# Reading a Nanobody Interface on a HicA-like Toxin, Edit by Edit

The target is a HicA-like toxin from Pipefishvirus, and the sequence shown may be one domain of a longer protein. HicA toxins are best known as RNA-cutting members of bacterial toxin–antitoxin pairs.

Target sequence: MSRRRGMSKECQDLIAMAENAGATVEKSKRNGHYKVYVEGRMIAVIASSASDWRSVKNTIANLRRGGLDI

The binder is a nanobody, a single antibody domain that usually grips its target through three loops, CDR1, CDR2 and CDR3.

Starting nanobody: QVQLVESGGGLVQAGGSLRLSCAASGSTSSIAAMGWYRQAPGKQRELVAAIIKDIIIMYADSVKGRFTLSRDNAKNTVYLQMNSLKPEDTAVYYCNVFDFTDYWGQGTQVTVSS

Folding the sequences together gives this model.
């Protein structure tokens, strides 16, 4: 998945990870956040500027709690 | 439970290199991230480098360009190649594994003399 303009590399990688594991990812029109869904249920939100290790760890934990095999 | 075996620490002159290894065993299928933290006397433990599922690699700003993290997935082992070492890199280095909680190695001393 190629890097999108205005998005951190970490955000791009998290989105790709979620999609490869079977999630649907939708960009919020109101802000720079990405909503991650599994079977219609939102399991995580990824900020487009996410780049610090704590944010990345928390996102991974939320994706796993939401049922993704990552 | 995850068991961590660290190796490769020691004493080295400034400008030198060391390579740390950490092998994970046990219940390793749920590991999301592996990496290294360090703690110098009187300081908080800080992230050095971490890798998530071979996709996301992150480094502390202070080590970028000098340290390289790599992973051997078949062995559940991460390596930290530390080049251009400085006295400021002196610390106990801890292997870390994350699945929903952090597991820590015993730590290995790295000492960089001027």
């Amino acid at each position: 998945m190629s890097r999108r303009r205005g998005m951190s590399k970490e955000c791009q990688d998290l989105i790709a990870m979620a999609e490869n594991a079977g999630a649907t990812v939708e960009k919020s029109k109101r802000n720079g956040h990405y909503k991650v869904y599994v079977e219609g249920r939102m399991i995580a939100v990824i900020a487009s500027s996410a780049s610090d290790w704590r944010s990345v760890k928390n996102t991974i934990a939320n994706l796993r709690r939401g049922g993704l095999d990552i | 439970q995850v068991q961590l075996v660290e190796s490769g620490g020691g004493l080295v002159q400034a400008g030198g290199s060391l390579r740390l290894s950490c092998a994970a065993s046990g219940s390793t299928s749920s590991i999301a991230a592996m990496g290294w933290y360090r703690q110098a006397p009187g300081k908080q433990r800080e992230l050095v480098a971490a890798i998530i599922k071979d996709i996301i690699i992150m480094y502390a700003d202070s080590v970028k360009g000098r340290f390289t993290l790599s992973r051997d997935n078949a062995k559940n082992t991460v390596y930290l190649q530390m080049n251009s070492l400085k006295p400021e890199d002196t610390a106990v280095y801890y292997c870390n594994v994350f699945d929903f909680t952090d597991y820590w190695g015993q730590g290995t001393q790295v000492t960089v003399s001027s």

Residues are numbered sequentially along each chain as shown, not by an antibody numbering scheme.

The site on the toxin is mostly helical. One stretch offers Glu10, Asp13, Leu14 and Met17; another offers Trp53, Val56, Lys57, Ile60, Ala61, Arg64 and Arg65. Ser51, Asp52 and Ile70 add loop surface. The site is therefore greasy in the middle, with positive charge at Lys57 and the arginines, and negative charge at Glu10, Asp13 and Asp52.

In the starting model, the nanobody's CDR2 lays Ile52, Ile55, Ile56 and Met58 over the greasy surface. CDR3 brings Phe98 and Phe100 to the Lys57–Arg65 stretch, and Asp102 forms a salt bridge with Lys57. From the framework, Tyr37 hydrogen-bonds to Trp53 and Leu47 rests against it.

Structures and outcomes alike are computed: every verdict on binding reflects how good the modelled interface looks, and no experiment stands behind it.

Each variant below is built on the best design so far, called the baseline. An edit is carried forward only if its variant becomes the new baseline.

## Ile52 to Thr with Phe100 to Trp

The first variant changes two loops. In CDR2, Ile52 sits against the toxin's Trp53 and Ile60, and it becomes Thr, which is smaller and more polar. In CDR3, Phe100 covers Arg64 and Arg65, and it becomes the larger Trp.

Incorporating Ile52 to Thr and Phe100 to Trp is predicted to reduce affinity by a large margin. The baseline stays as it is.

Neither new side chain settles into a position the model trusts, so there are no new contacts to interpret. Lost greasy contact at 52 or excess bulk at 100 could each contribute, but the pair cannot say which matters.

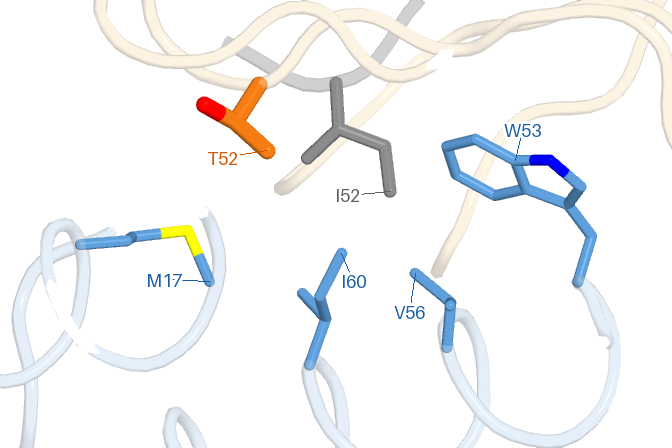
Ile52 to Thr beside the toxin's Met17, Trp53, Val56 and Ile60, with the old side chain in gray, the new one in orange and the target's residues in blue. Dashes in these pictures mark polar contacts in a single prediction; the text counts only contacts that most of the models share.

## Ser30 to Arg

Ser30 lies in CDR1, where its backbone, not its side chain, hydrogen-bonds to the toxin's Arg64. The edit replaces a small neutral side chain with a long, positively charged one.

Predicted binding of the nanobody to the toxin, given Ser30 to Arg, stays about level. The edit is not adopted.

The backbone hydrogen bond survives, as it can when only the side chain changes. The new Arg sits near the target's Arg64, a pairing of like charges that probably offers no benefit.

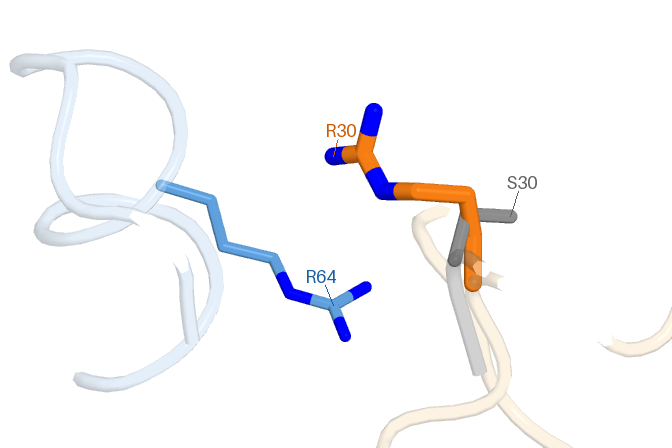
Ser30 to Arg beside the toxin's Arg64.

## Ala32 to Leu

Also in CDR1, Ala32 makes a small contact with the toxin's Arg64. Leu keeps the position nonpolar but extends its reach.

If Ala32 to Leu were made, binding to the toxin would probably be improved, according to the model. Leu32 joins the baseline.

Leu32 now touches Ile60 as well as Arg64, and the binder's Phe100 gains contact with the target's Ala61. A likely reason is that the larger side chain buries more greasy surface.

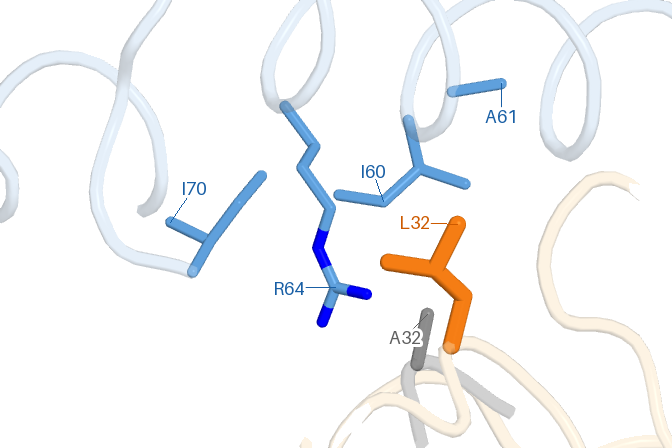
Ala32 to Leu beside the toxin's Ile60, Ala61, Arg64 and Ile70.

## Met58 to Ile with Phe100 to Tyr

Met58, in CDR2, spans the toxin's Glu10, Ser51, Asp52, Trp53 and Val56. It becomes Ile, which is branched and shorter. In the same variant, Phe100, now against Ala61, Arg64 and Arg65, becomes Tyr, gaining a hydroxyl.

Incorporating Met58 to Ile and Phe100 to Tyr is predicted to reduce affinity greatly. Neither edit is kept.

Ile58 loses Ser51 and Asp52, while Tyr100 keeps all of its partners. Elsewhere, the binder's Asp99 gives up a salt bridge with the target's Arg64. The shorter reach at 58 may be part of the cause, but the two edits are not separated.

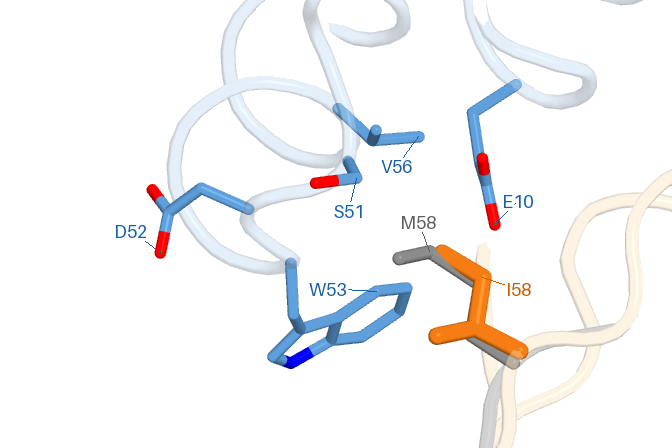
Met58 to Ile beside the toxin's Glu10, Ser51, Asp52, Trp53 and Val56.

## Ala50 to Val

Ala50, at the start of CDR2, rests against the toxin's Trp53. Val adds a little greasy bulk at the same point.

Predicted binding of the nanobody to the toxin, given Ala50 to Val, drops sharply. Ala50 remains.

Val50 still touches Trp53, but contacts are lost elsewhere: Leu32 with Arg64, Phe98 with Ala61, and the Asp99 salt bridge with Arg64. The extra bulk may shift how the nanobody sits on the toxin.

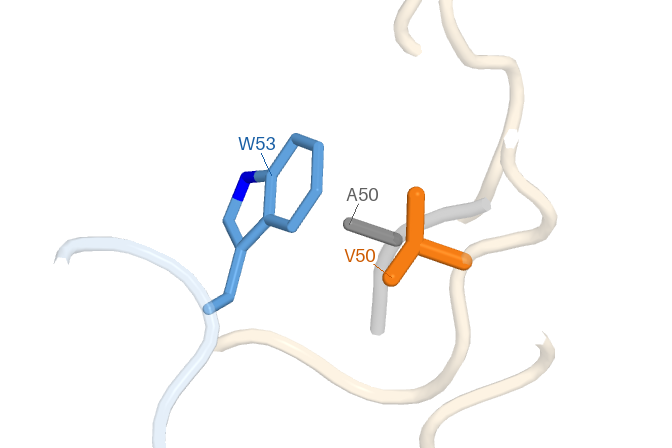
Ala50 to Val beside the toxin's Trp53.

## Ser30 to Trp with Phe98 to Trp

Two Trp residues arrive together. Ser30 holds Arg64 through its backbone, while Phe98, in CDR3, sits against the toxin's Lys57 and Ala61.

If Ser30 to Trp and Phe98 to Trp were made, binding to the toxin would probably be compromised, by a clear but not extreme amount in the model. The baseline is unchanged.

Trp30 finds no steady partner on the target. Trp98 keeps Lys57 but trades Ala61 for Ile60, and the Asp99 salt bridge with Arg64 disappears. Two such large side chains may be hard to fit, though the variant does not show which one costs more.

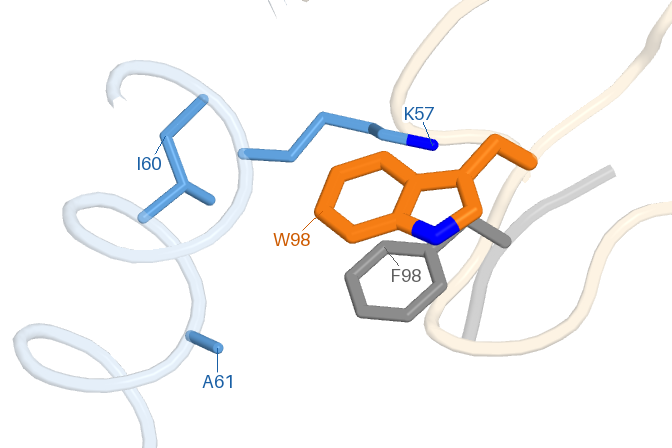
Phe98 to Trp beside the toxin's Lys57, Ile60 and Ala61.

## Phe98 to Ser

Here Phe98 changes alone. Its aromatic ring, in contact with Lys57 and Ala61, gives way to a small polar side chain.

Incorporating Phe98 to Ser is predicted to reduce affinity by a large margin. Phe98 stays.

Ser98 does form a hydrogen bond with the toxin's Lys57, but its contact with Ala61 is gone. One polar contact probably cannot repay the loss of so much greasy surface.

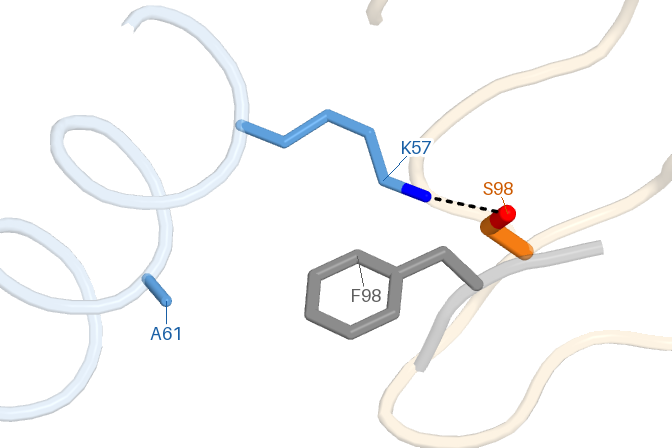
Phe98 to Ser beside the toxin's Lys57 and Ala61.

## Ser30 to Arg, on the Leu32 baseline

This edit returns now that Leu32 is its neighbor. The starting point is the same: Ser30 reaches the target's Arg64 through a backbone hydrogen bond.

Predicted binding of the nanobody to the toxin, given Ser30 to Arg, again stays about level. Ser30 is retained.

The backbone bond persists, and the two arginines are again close together. The likely reading is also the same: a charged side chain here meets a matching charge rather than an opposite one.

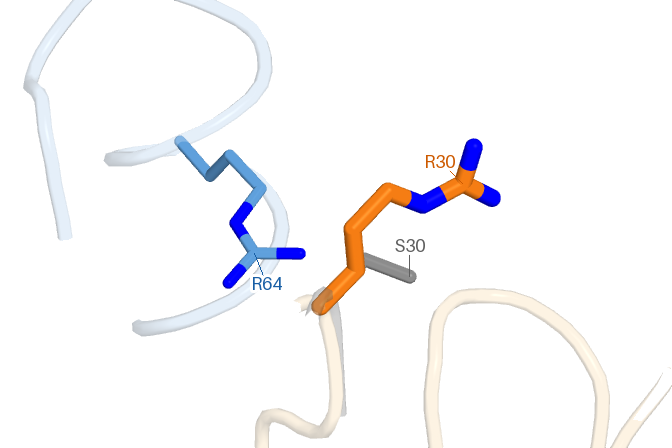
Ser30 to Arg beside the toxin's Arg64, in the presence of Leu32.

## Leu32 to Tyr

Leu32 touches the toxin's Ile60 and Arg64. Tyr is larger, aromatic and carries a polar hydroxyl.

If Leu32 to Tyr were made, binding to the toxin would probably be badly compromised, the model suggests. Leu32 stays in the baseline.

Tyr32 still reaches both Ile60 and Arg64, but the binder's Phe98 loses Ala61. Size may be the problem, although the local contacts alone do not explain so large a fall.

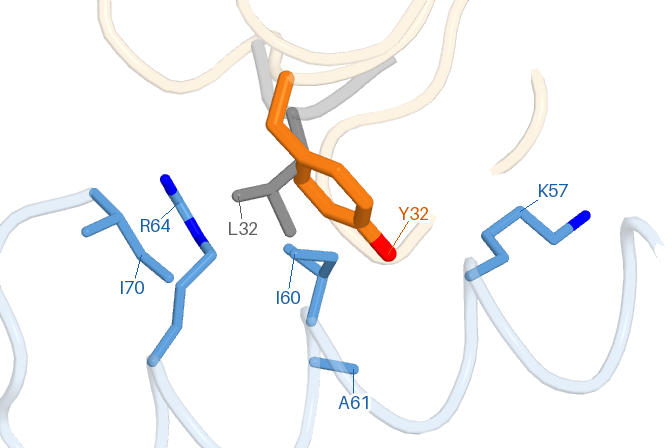
Leu32 to Tyr beside the toxin's Lys57, Ile60, Ala61, Arg64 and Ile70.

## Lys53 to Phe with Phe98 to Met

Lys53, in CDR2, lies against the toxin's Ile70 with its charge near that of Arg64. It becomes Phe, which removes the like-charge pairing. Phe98, on Lys57 and Ala61, becomes Met, which is greasy and flexible but not aromatic.

Incorporating Lys53 to Phe and Phe98 to Met is predicted to reduce affinity greatly. Both original residues remain.

The model gives neither new side chain a dependable position, so the contacts explain nothing here. Removing an apparent charge clash has not helped in this pairing, but the separate effects are unknown.

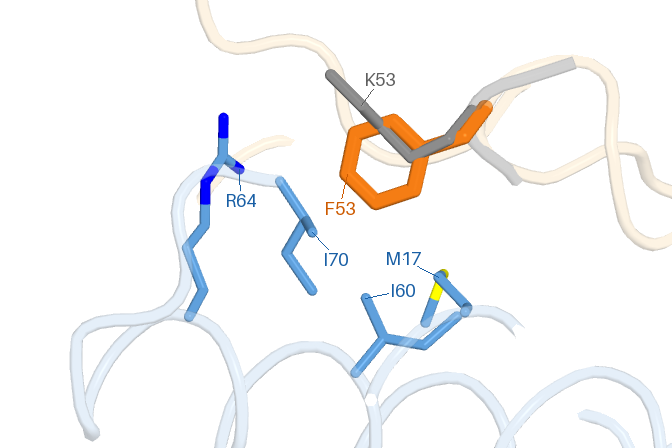
Lys53 to Phe beside the toxin's Met17, Ile60, Arg64 and Ile70.

## Asp102 to Leu

Asp102, in CDR3, forms a salt bridge with the toxin's Lys57. Leu is of similar size but has no charge.

Predicted binding of the nanobody to the toxin, given Asp102 to Leu, falls a long way. Asp102 is kept.

Leu102 has no reliably modelled position. The simplest inference is that Lys57 loses its opposite charge and gets nothing equivalent in return.

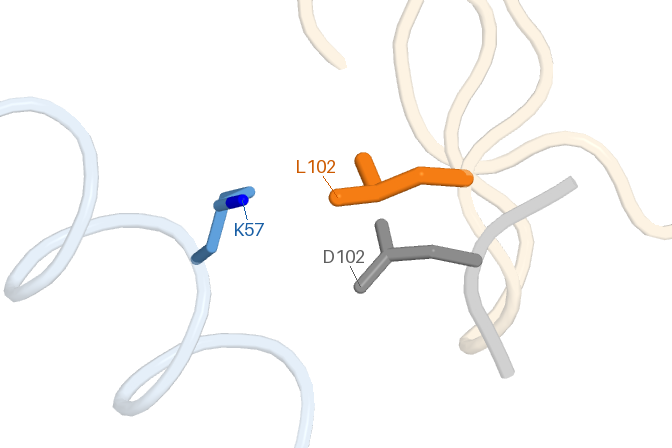
Asp102 to Leu beside the toxin's Lys57.

## Phe98 to Val with Phe100 to Tyr

Both CDR3 aromatics change. Phe98, against Lys57 and Ala61, becomes the much smaller Val. Phe100, against Ala61, Arg64 and Arg65, becomes Tyr.

If Phe98 to Val and Phe100 to Tyr were made, binding to the toxin would probably be severely compromised, in the model's view. Neither edit is carried forward.

Val98 keeps only Lys57 and Tyr100 only Arg64, so Ala61 loses both neighbors. The Asp99 salt bridge with Arg64 goes too. Reduced greasy coverage fits the result, without assigning blame to either edit.

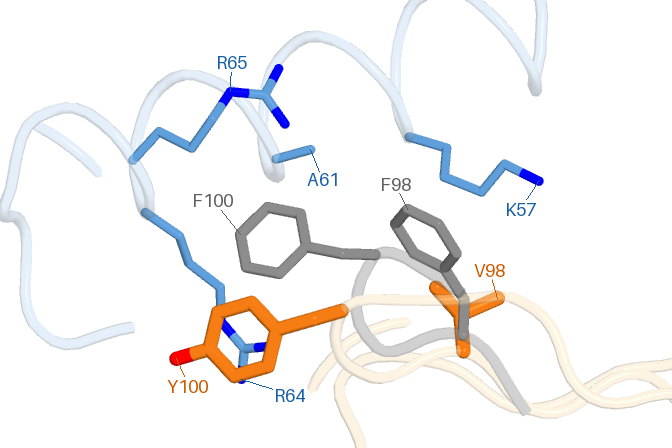
Phe98 to Val and Phe100 to Tyr beside the toxin's Lys57, Ala61, Arg64 and Arg65.

## Ile52 to Ser with Phe100 to Leu

Ile52 sits against Trp53 and Ile60, and here it becomes small, polar Ser. Phe100, on Ala61, Arg64 and Arg65, becomes Leu, which stays greasy but loses the ring.

Incorporating Ile52 to Ser and Phe100 to Leu is predicted to boost affinity. Both edits enter the baseline, joining Leu32.

Leu100 holds all three of the old partners, and Leu32 gains the target's Ile70. Ser52 makes only marginal contact with Met17, Trp53 and Ile60. A more compact greasy residue may suit position 100, but the gain belongs to the pair, and the contacts do not show why losing Ile52 is tolerated.

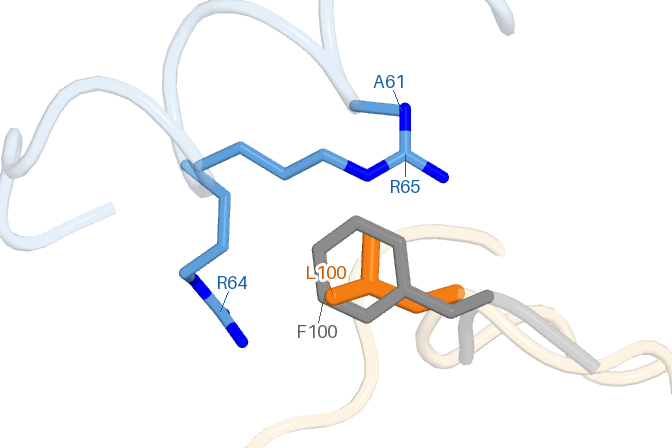
Phe100 to Leu beside the toxin's Ala61, Arg64 and Arg65.

## Ala50 to Val, on the Ser52 and Leu100 baseline

Ala50 still rests on the toxin's Trp53. The edit to Val is the same as before, but its surroundings now include Ser52 and Leu100.

Predicted binding of the nanobody to the toxin, given Ala50 to Val, rises this time. Val50 joins the baseline.

Val50 touches Trp53, as it did in the earlier attempt, but without the reported losses elsewhere. The smaller residues at 52 and 100 may leave room for it, though the trials do not show which of them matters.

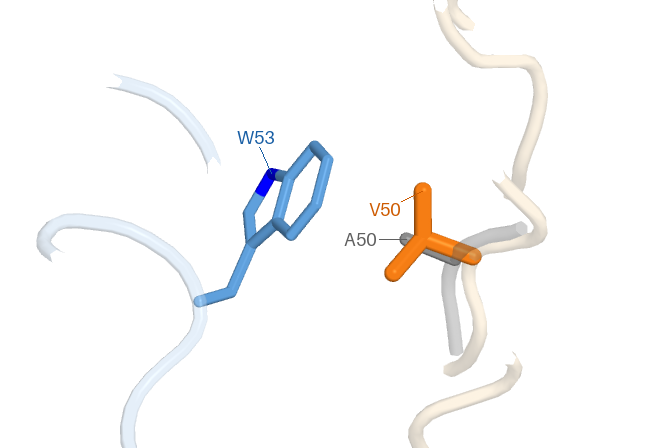
Ala50 to Val beside the toxin's Trp53, in the presence of Ser52 and Leu100.

## Ile55 to Met

Ile55, in CDR2, sits against the toxin's Asp13 and Met17. Met is also greasy, but longer and more flexible.

If Ile55 to Met were made, binding to the toxin would probably be greatly compromised, by the model's estimate. Ile55 stays.

Met55 has no trustworthy modelled position, so there are no contacts to explain the fall. The preference may be for a compact, branched side chain.

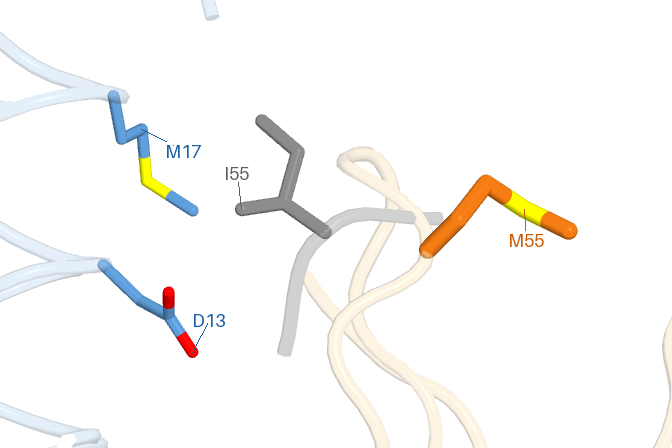
Ile55 to Met, laid onto the earlier design's pose, beside the toxin's Asp13 and Met17.

## Ala33 to Ile

Ala33, in CDR1, makes a small contact with the toxin's Trp53. Ile is considerably bulkier.

Incorporating Ala33 to Ile is predicted to reduce affinity sharply. Ala33 remains.

Ile33 keeps Trp53 and adds Lys57, yet the binder's Lys53 loses its contact with the target's Met17. The added bulk may crowd the interface, so a local gain comes with a poorer overall fit.

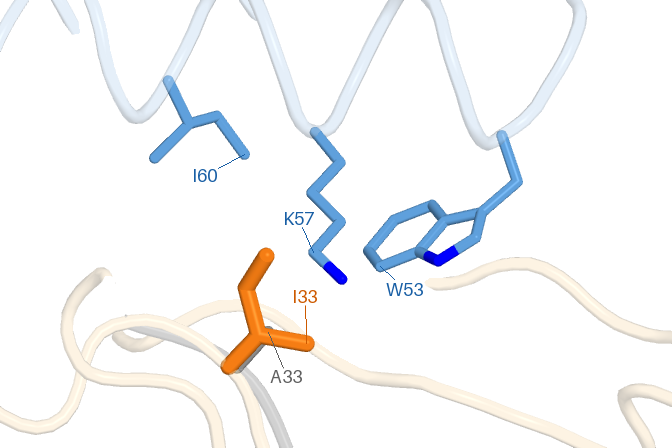
Ala33 to Ile beside the toxin's Trp53, Lys57 and Ile60.

## Ile55 to Gly

Ile55 changes again, this time to a residue with no side chain beyond hydrogen. Its contacts with Asp13 and Met17 are at stake.

Predicted binding of the nanobody to the toxin, given Ile55 to Gly, drops heavily. Ile55 is retained.

The model finds no dependable arrangement for Gly55. Losing the greasy side chain that covers Met17 is a plausible cause.

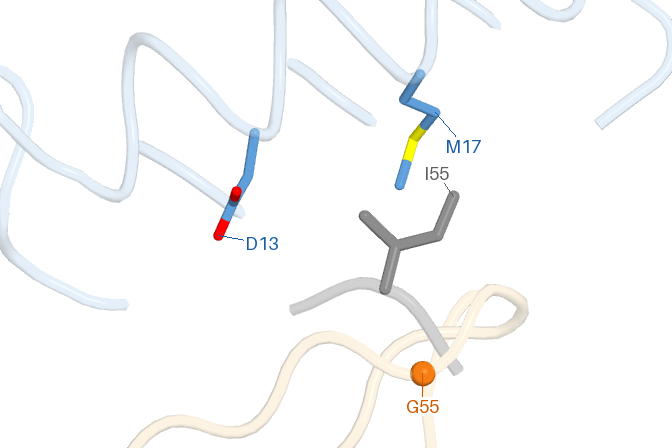
Ile55 to Gly, laid onto the earlier design's pose, beside the toxin's Asp13 and Met17.

## Phe98 to His

Phe98 still covers Lys57 and Ala61. His keeps a ring, but a smaller and more polar one.

If Phe98 to His were made, binding to the toxin would probably be strongly compromised, as the model has it. Phe98 stays.

His98 has no firmly modelled position. Being aromatic is evidently not enough for the model here; the greasy character of Phe probably matters too.

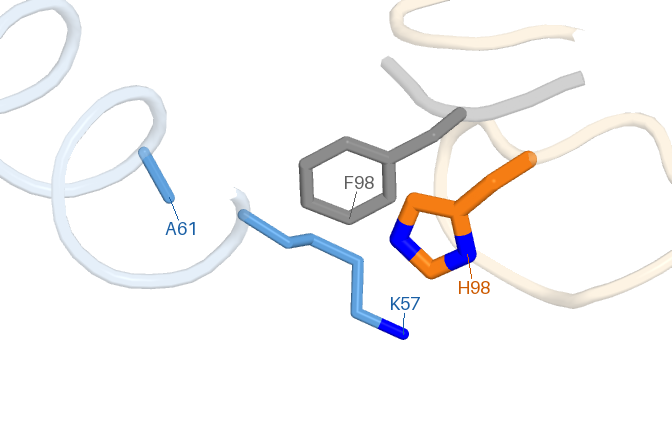
Phe98 to His beside the toxin's Lys57 and Ala61.

## Asp102 to Leu, on the Val50 baseline

Asp102 still pairs with the toxin's Lys57. The same charge-removing edit is now made with Leu32, Val50, Ser52 and Leu100 in place.

Incorporating Asp102 to Leu is again predicted to reduce affinity by a large margin. Asp102 is kept.

Leu102 once more lacks a reliable position. Loss of the charge pairing remains the likeliest reason, and the changed surroundings do not make up for it.

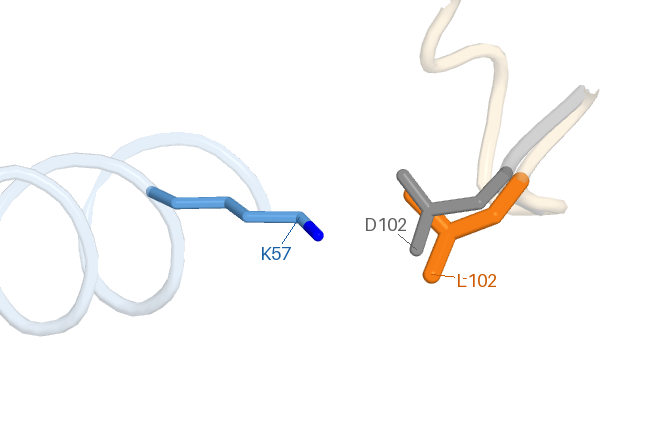
Asp102 to Leu, laid onto the earlier design's pose, beside the toxin's Lys57.

## The final design

The best design carries four edits: Ala32 to Leu, Ala50 to Val, Ile52 to Ser and Phe100 to Leu. It is predicted to bind far better than the starting nanobody, and its interface is modelled with confidence.

Final nanobody: QVQLVESGGGLVQAGGSLRLSCAASGSTSSILAMGWYRQAPGKQRELVAVISKDIIIMYADSVKGRFTLSRDNAKNTVYLQMNSLKPEDTAVYYCNVFDLTDYWGQGTQVTVSS

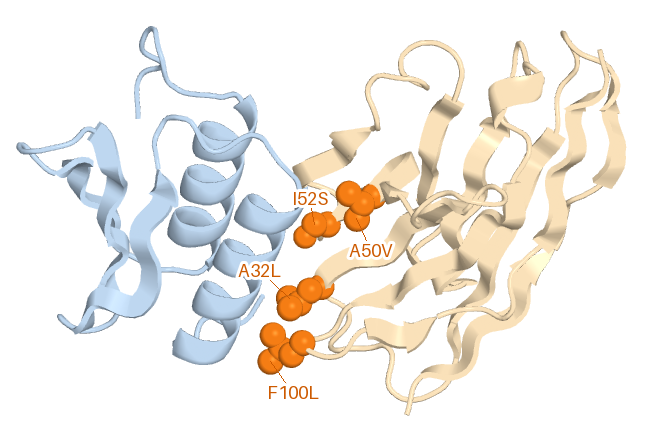
The whole final complex, with the toxin in pale blue, the nanobody in pale orange and the side chains that differ from the start as orange spheres.

## What this target wants from a binder

The predictions favor a greasy core framed by well-placed charge. At binder position 98, keep Phe against Lys57 and Ala61: Ser and His each fail alone, and Trp, Met and Val appear only in weaker pairs. At 102, keep the negative charge facing Lys57; Leu fails twice, and no other acidic residue is tested.

In CDR2, Ile55 belongs over Asp13 and Met17, since both a longer side chain and none at all are predicted to hurt. Met58 covers Trp53 and its neighbors, but its replacement is tried only alongside another edit. Lys53 contacts Met17 and Ile70 and, in the final model, hydrogen-bonds to the backbone of Ile70, so it seems worth keeping despite lying near Arg64. Ile56, Tyr37 and Leu47 also make contact, but none of them is tested.

In CDR1, a medium greasy residue suits position 32, where Leu does better than either Ala or Tyr. Position 33 favors small Ala over Ile. Position 30 works through its backbone, and adding positive charge there brings nothing.

Position 100 appears to favor Leu, and position 52 tolerates Ser, but that evidence comes from a joint change. Val at 50 helps only after that change, so an edit that fails in one setting can merit another try in a new one.

The things to avoid are polar replacements at 98, loss of charge at 102, and extra bulk at 33. A new contact is not proof of a better interface: several variants gain or keep contacts and are still predicted to bind worse.